Interviewer: The target is lipoyl(octanoyl) transferase LipB from Buchnera aphidicola.

Target sequence: MNIIVRHLGLFPWSVTAAQMEKFTKNRNKNTIDELWLVEHYPIFTYGVSENSYSMPNIKNIPVVPSSRGGKITYHGPGQLIIYFLLDLRRKNIRFYELVKKIEIVIIHLLKDLKISSHLINGWPGVYVKKKKFVPWVFG

Starting minibinder: MRLLYLSAATRAPSDDVAPLFQFSGVYDEDTGDAILELRVSPYGADPVAAARRIPAGEAVLEPYDFVMRPETVRRLVRLAAEVADEA

Backbone model:
């Protein structure tokens, strides 16, 4: 099975979100799954589990709802985002199995950066035991 | 429509440090459609926490300065594509 990788560069979040929705709605059985590599102009987005009544209010940085899980996060230049636009029925993989595979990718990348990490059964995410999780500059 | 949501991140013992990797998304069990995102964030102070300390309508939030080496980008993309391509 093939996958198309698209490099969008620095691109508006709202346009990207609309295009991903359109891609997903227009999918048919012959549509190849895609990865989109993108950075966004500064924006706060919040997911469906956000229940804070107090949102950031920074001049010229919008705060918008998104359809993903989780709470509020920030996007801006320098944050690489990989969007996965997938039809999981065709991939013979369960959603949570995919999540675990992505977490393992993260563990491998952290190991290459000399940061030990692990999973905790029953707790989503990749865990680093020490507060010495320090900033990196790549390249 | 039956939606499953994902939110996961690299976690440290302190809430003051931004997660380097965040993984989130949504999956529709009825259609099989998934939109997932893996975010590689600049680090340092958590930009959400910092923004909440700034009085409303003031100050520019200082952007992250995070430069990913081309080799690291290629490796991340390759591994992500392998995960996405597995049947």
């Amino acid at each position: 099975m093939n996958i198309i990788v698209r490099h969008l560069g620095l691109f508006p979040w709202s346009v990207t979100a609309a295009q991903m929705e359109k891609f997903t709605k227009n999918r048919n059985k012959n549509t190849i799954d895609e990865l989109w590599l993108v950075e966004h102009y500064p924006i706060f987005t919040y997911g469906v589990s956000e229940n804070s009544y107090s949102m950031p209010n920074i001049k010229n940085i919008p705060v918008v709802p998104s359809s993903r899980g989780g709470k509020i996060t920030y996007h801006g230049p320098g944050q690489l985002i990989i969007y996965f636009l997938l039809d999981l029925r065709r991939k013979n993989i369960r959603f949570y199995e995919l999540v675990k595979k992505i977490e393992i990718v993260i563990i491998h990348l952290l190991k290459d950066l000399k940061i030990s990490s692990h999973l905790i059964n029953g707790w989503p995410g990749v865990y680093v035991k020490k507060k010495k999780f320090v900033p990196w500059v790549f390249g | 429509m039956r939606l499953l949501y994902l939110s996961a991140a690299t976690r440290a013992p302190s809430d003051d440090v931004a997660p380097l990797f965040q993984f989130s998304g949504v999956y529709d069990e009825d259609t099989g459609d998934a939109i997932l995102e893996l975010r590689v964030s600049p680090y340092g102070a958590d930009p959400v926490a910092a923004a909440r300390r700034i009085p409303a309508g003031e100050a520019v939030l200082e952007p992250y300065d995070f430069v990913m080496r081309p080799e690291t980008v290629r490796r991340l993309v390759r591994l992500a594509a392998e995960v996405a391509d597995e049947a």

All structures and binding effects here are computed predictions, not laboratory measurements.

Does the binder change E37M help or hurt?

Designer: It hurts, by prediction. On the binder's third strand, glutamate rests against target Y83, and methionine adds target H75 and I81. Those contacts may not make up for removing a negative charge near target R68.

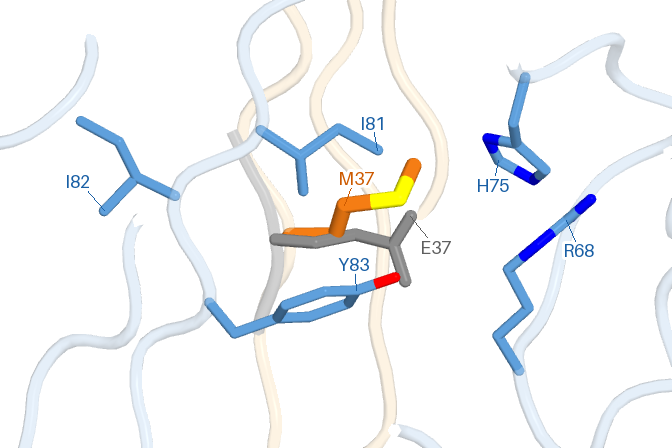
E37M, with the old side chain gray, the new one orange, and target R68, H75, I81 and Y83 blue. These views use one predicted model apiece and draw its polar contacts as dashes; the text counts only contacts that most of the models share.

Interviewer: Is S7H favourable or unfavourable for binding?

Designer: Neither; it looks neutral in the model. This loop serine only grazes the target. Histidine settles against target G69 and G70 and makes a backbone hydrogen bond with V137, without evident benefit.

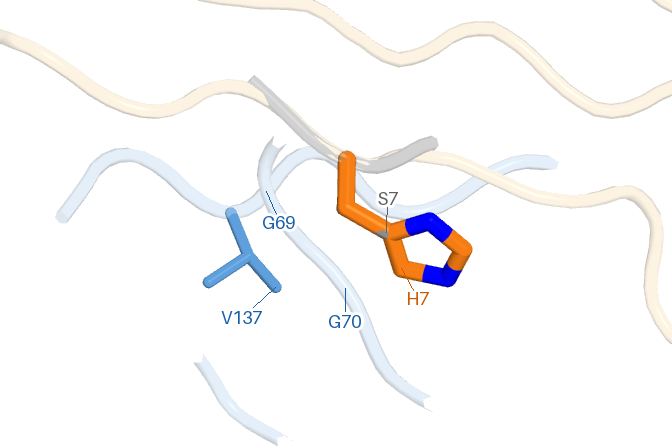
S7H beside target G69, G70 and V137.

Interviewer: Would F23M bind any differently from the running best?

Designer: No, essentially no differently, as predicted. On the second strand, methionine keeps target I102 and trades F84 and V99 for W136 and F138, plausibly an even exchange of hydrophobic contacts.

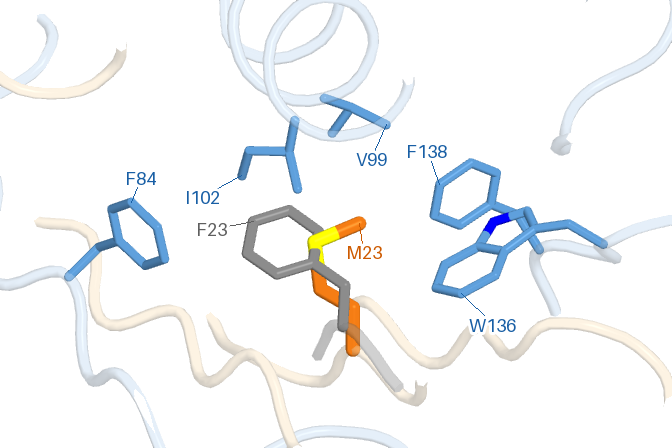
F23M among target F84, V99, I102, W136 and F138.

Interviewer: Does Y43W help or hurt?

Designer: Neither, the model says. The loop tyrosine hardly reaches the target, whereas tryptophan lies against target Y74, H75, G76 and Q79. The contacts don't explain why that brings no gain.

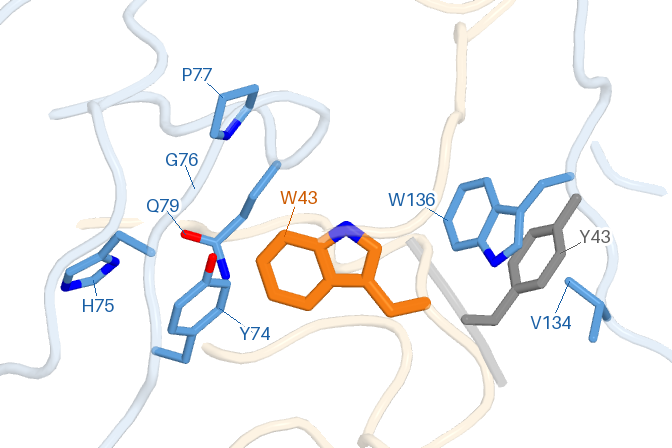
Y43W with target Y74, H75, G76 and Q79.

Interviewer: Is A9P favourable or unfavourable?

Designer: Favourable, by prediction, so this mutant becomes the running best. Alanine only brushes target V126, while proline sits against target W123. Proline stacks well on aromatic rings and restricts the backbone, so it may both anchor and stiffen this loop.

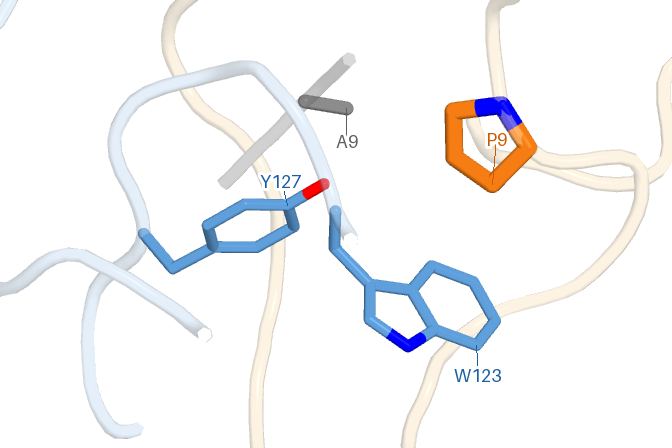
A9P near target W123 and Y127, with the old binder laid onto the new pose.

Interviewer: With A9P kept, would V40M alter binding?

Designer: No real difference is expected. Both residues touch target L80 and hydrogen-bond to its backbone. That pairing uses the main chain of the third strand, which may explain the tolerance.

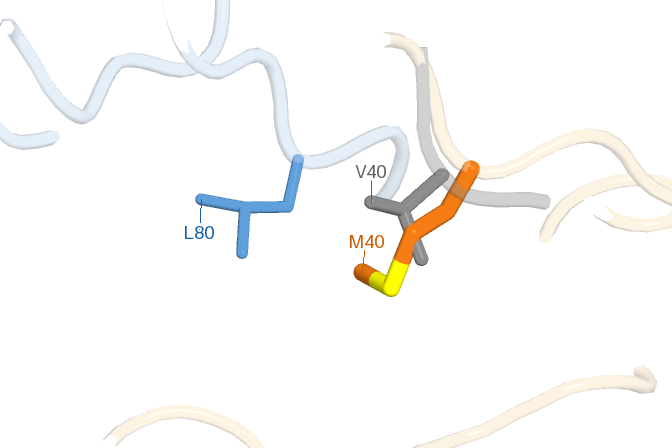
V40M beside target L80.

Interviewer: Does D65G help or hurt?

Designer: Neither, as computed. Aspartate and glycine alike only skim target P135 and W136 from the second helix, so there seems little contact to lose.

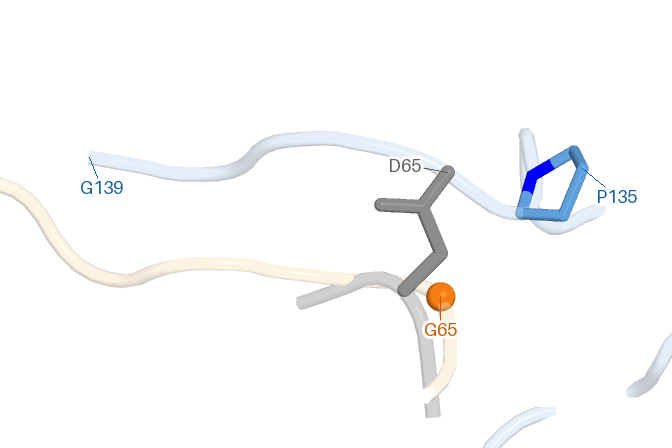
D65G near target P135 and G139.

Interviewer: Is P19D favourable or unfavourable?

Designer: Unfavourable in the prediction. The second-strand proline leans on target Y127, but aspartate finds no lasting partner. The binder shifts, and its P9 loses target W123. A small charged group is probably a poor substitute for a nonpolar ring against tyrosine.

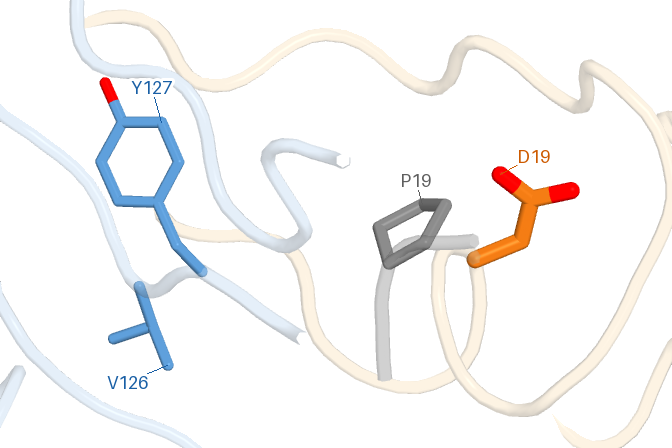
P19D with target V126 and Y127.

Interviewer: Would Y27R bind any differently from the running best?

Designer: No, predicted binding is about the same. Both side chains reach target L88 and F95 from the second strand, so arginine's long hydrocarbon stem apparently stands in for the ring.

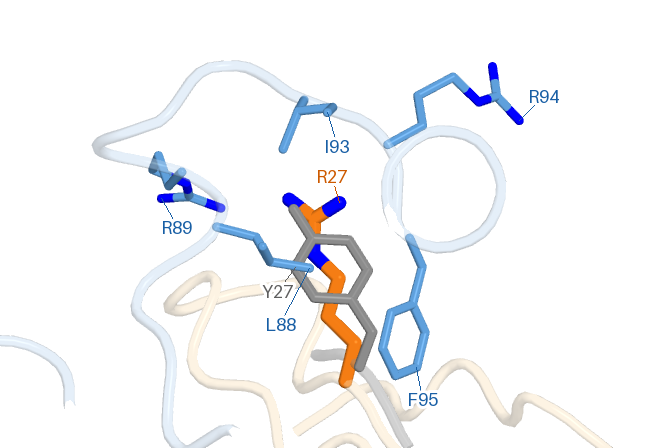
Y27R beside target L88, R89 and F95.

Interviewer: Does F23I help or hurt?

Designer: Neither, in the model. Isoleucine keeps target V99 and E103 but gives up I102, P124 and G125. Gains elsewhere, including a salt bridge from binder E37 to target R68, may compensate.

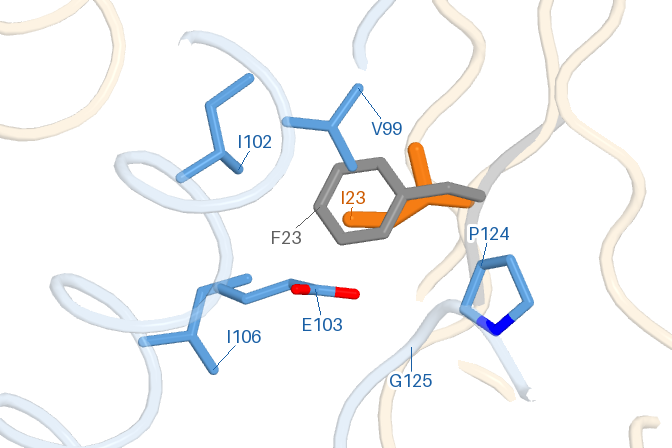
F23I among target V99, I102, E103, P124 and G125.

Interviewer: And is F23W favourable or unfavourable?

Designer: Neither; it is predicted to be neutral. Tryptophan retains most of phenylalanine's partners, reaches target F84 and hydrogen-bonds to target E103. Taken with methionine and isoleucine, it suggests this site accepts hydrophobic groups of varied shape.

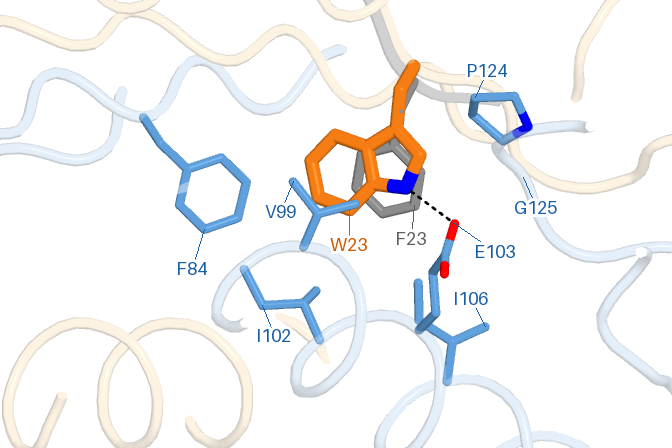
F23W among target F84, V99, I102, E103 and P124.

Interviewer: Would D65M make a difference to binding?

Designer: No, essentially none is computed. Methionine stays at the fringe of target P135 and W136, just as aspartate and glycine do.

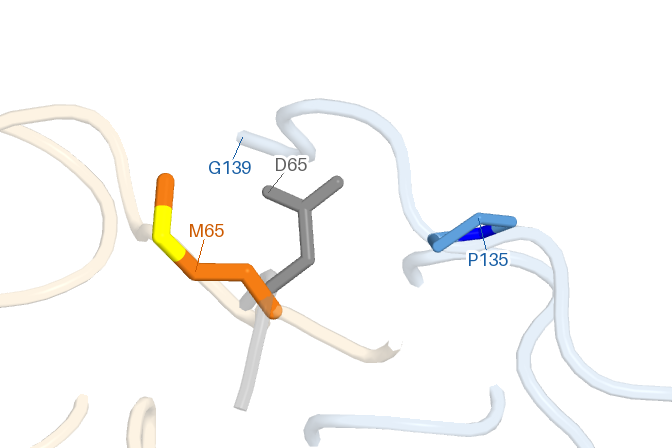
D65M near target P135 and G139.

Interviewer: Does F66E help or hurt?

Designer: It helps greatly, by prediction, and joins A9P in the running best. This second-helix position moves from target W136 to I115. Binder V17 and L20 gain target Y127 and L110 respectively, while binder G25 loses its backbone bond to target G69 and binder R39 no longer sits near the like-charged target R68. Glutamate gains no salt bridge, so I infer that replacing the bulky ring lets the interface settle differently.

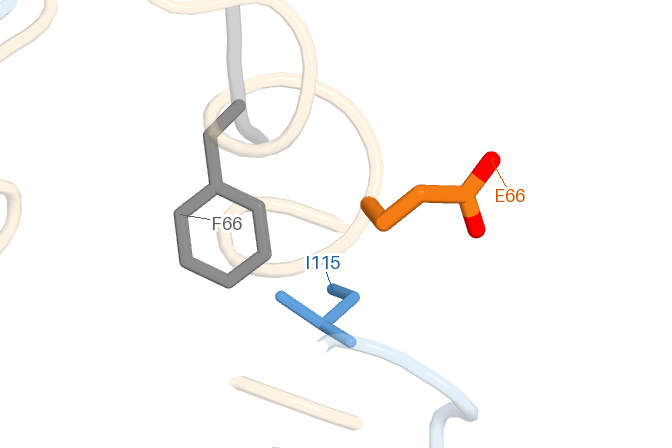
F66E beside target I115, with the old binder laid onto the new pose.

Interviewer: Is A12K favourable or unfavourable on that background?

Designer: Unfavourable, as modelled. The loop alanine scarcely meets target W123, and lysine brings a positive charge close to target K130. Repulsion is the likely cost.

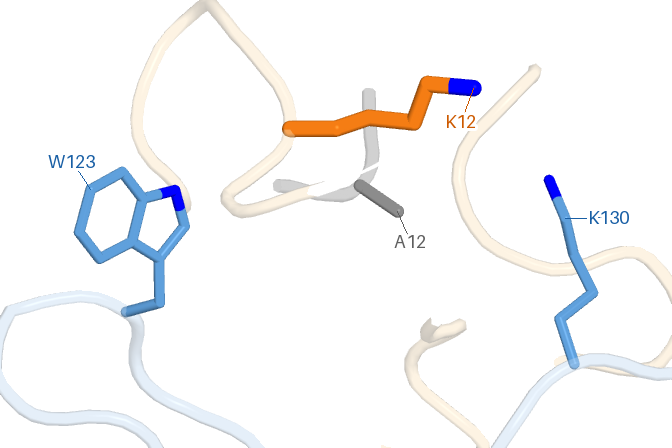
A12K with target W123 and K130.

Interviewer: Would T10Y bind any differently from the running best?

Designer: Yes, more weakly, the model predicts. Threonine nestles against target K71, whereas tyrosine holds no consistent contact. The large ring may not fit where this loop meets the target.

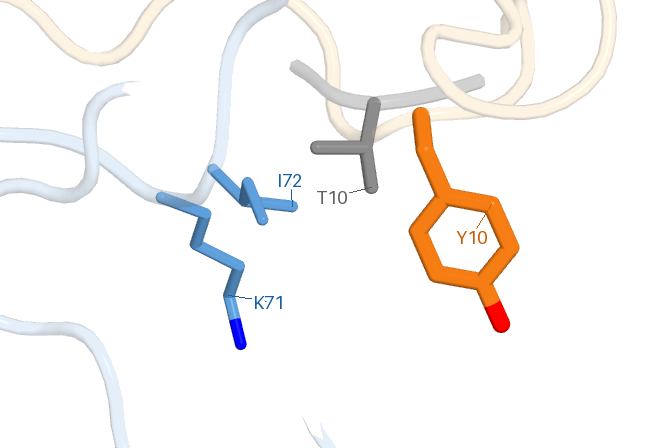
T10Y near target K71 and I72.

Interviewer: Does P63A help or hurt?

Designer: It helps in the prediction and is carried forward with A9P and F66E. Either residue touches target I115, and the gains lie nearby: binder E58 and A59 form backbone hydrogen bonds with target K130, and binder V60 meets target V128. Proline constrains the backbone and lacks an amide hydrogen, so alanine may let the second helix adopt a better-fitting shape.

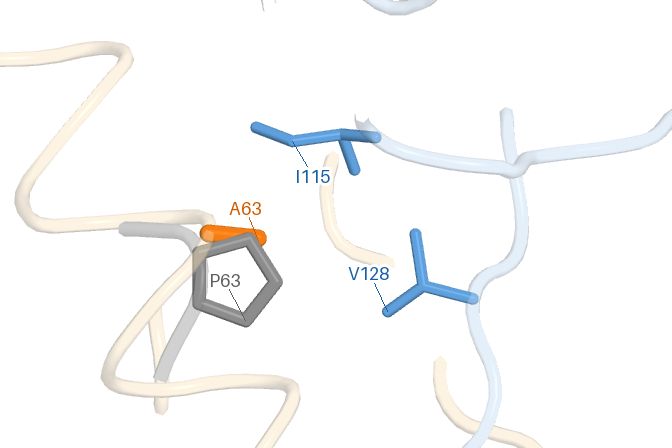
P63A beside target I115 and V128.

Interviewer: Is I35L favourable or unfavourable?

Designer: Neither; the computed effect is neutral. On the third strand, leucine keeps isoleucine's contacts with target M20 and L85 and adds Y83. These similarly sized hydrophobic residues seem interchangeable here.

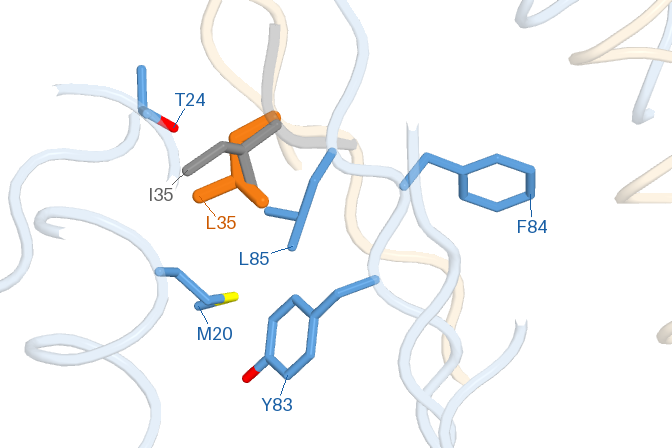
I35L among target M20, Y83 and L85.

Interviewer: Would E62V bind any differently from the running best?

Designer: No, essentially no differently, by prediction. The second-helix glutamate forms a salt bridge with target K132, which valine hardly reaches. Perhaps that bridge earns little more than it costs to draw the charges away from water.

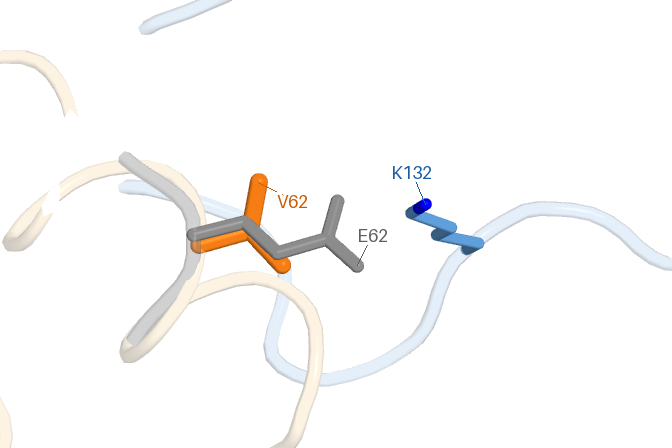
E62V beside target K132.

Interviewer: Which design comes out best overall?

Designer: A9P+F66E+P63A, which is predicted to bind far better than the starting minibinder.

Its sequence: MRLLYLSAPTRAPSDDVAPLFQFSGVYDEDTGDAILELRVSPYGADPVAAARRIPAGEAVLEAYDEVMRPETVRRLVRLAAEVADEA

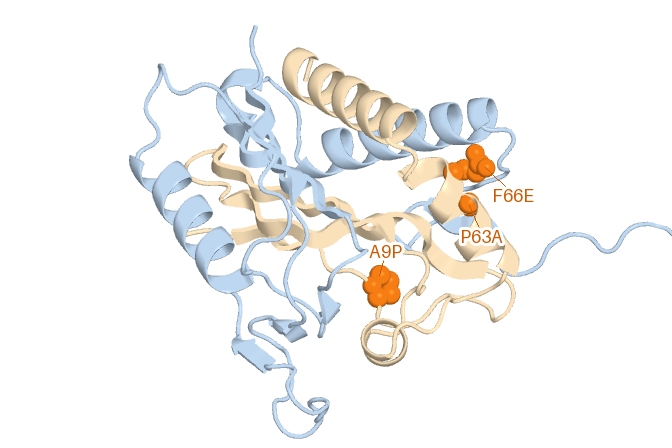
The whole final complex, with the target pale blue, the binder pale orange and the side chains that differ from the start as orange spheres.

Interviewer: What does this target want from a binder?

Designer: The predictions favour backbone pairing supported by hydrophobic packing. The binder's third strand pairs with target L80, I82, F84, L86 and L88, and its second strand with target V126 and V128. Binder F21, F23, L36 and L38 cover a largely nonpolar surface that includes target F84, V99, I102 and I106.

Among the binder positions varied, they favour proline at 9 and 19, against target W123 and Y127, and glutamate over methionine at 37. In the second helix they strongly prefer glutamate to phenylalanine at 66, and also prefer alanine to proline at 63, apparently for contacts gained elsewhere. Position 23 accepts several hydrophobic shapes, and the changes tried at 7, 27, 35, 40, 43, 62 and 65 make little predicted difference.

They argue against a positive charge at binder position 12 beside target K130, a bulky ring at binder position 10 and aspartate at 19. Extra contact alone, as at binder positions 7 and 43, does not ensure stronger predicted binding.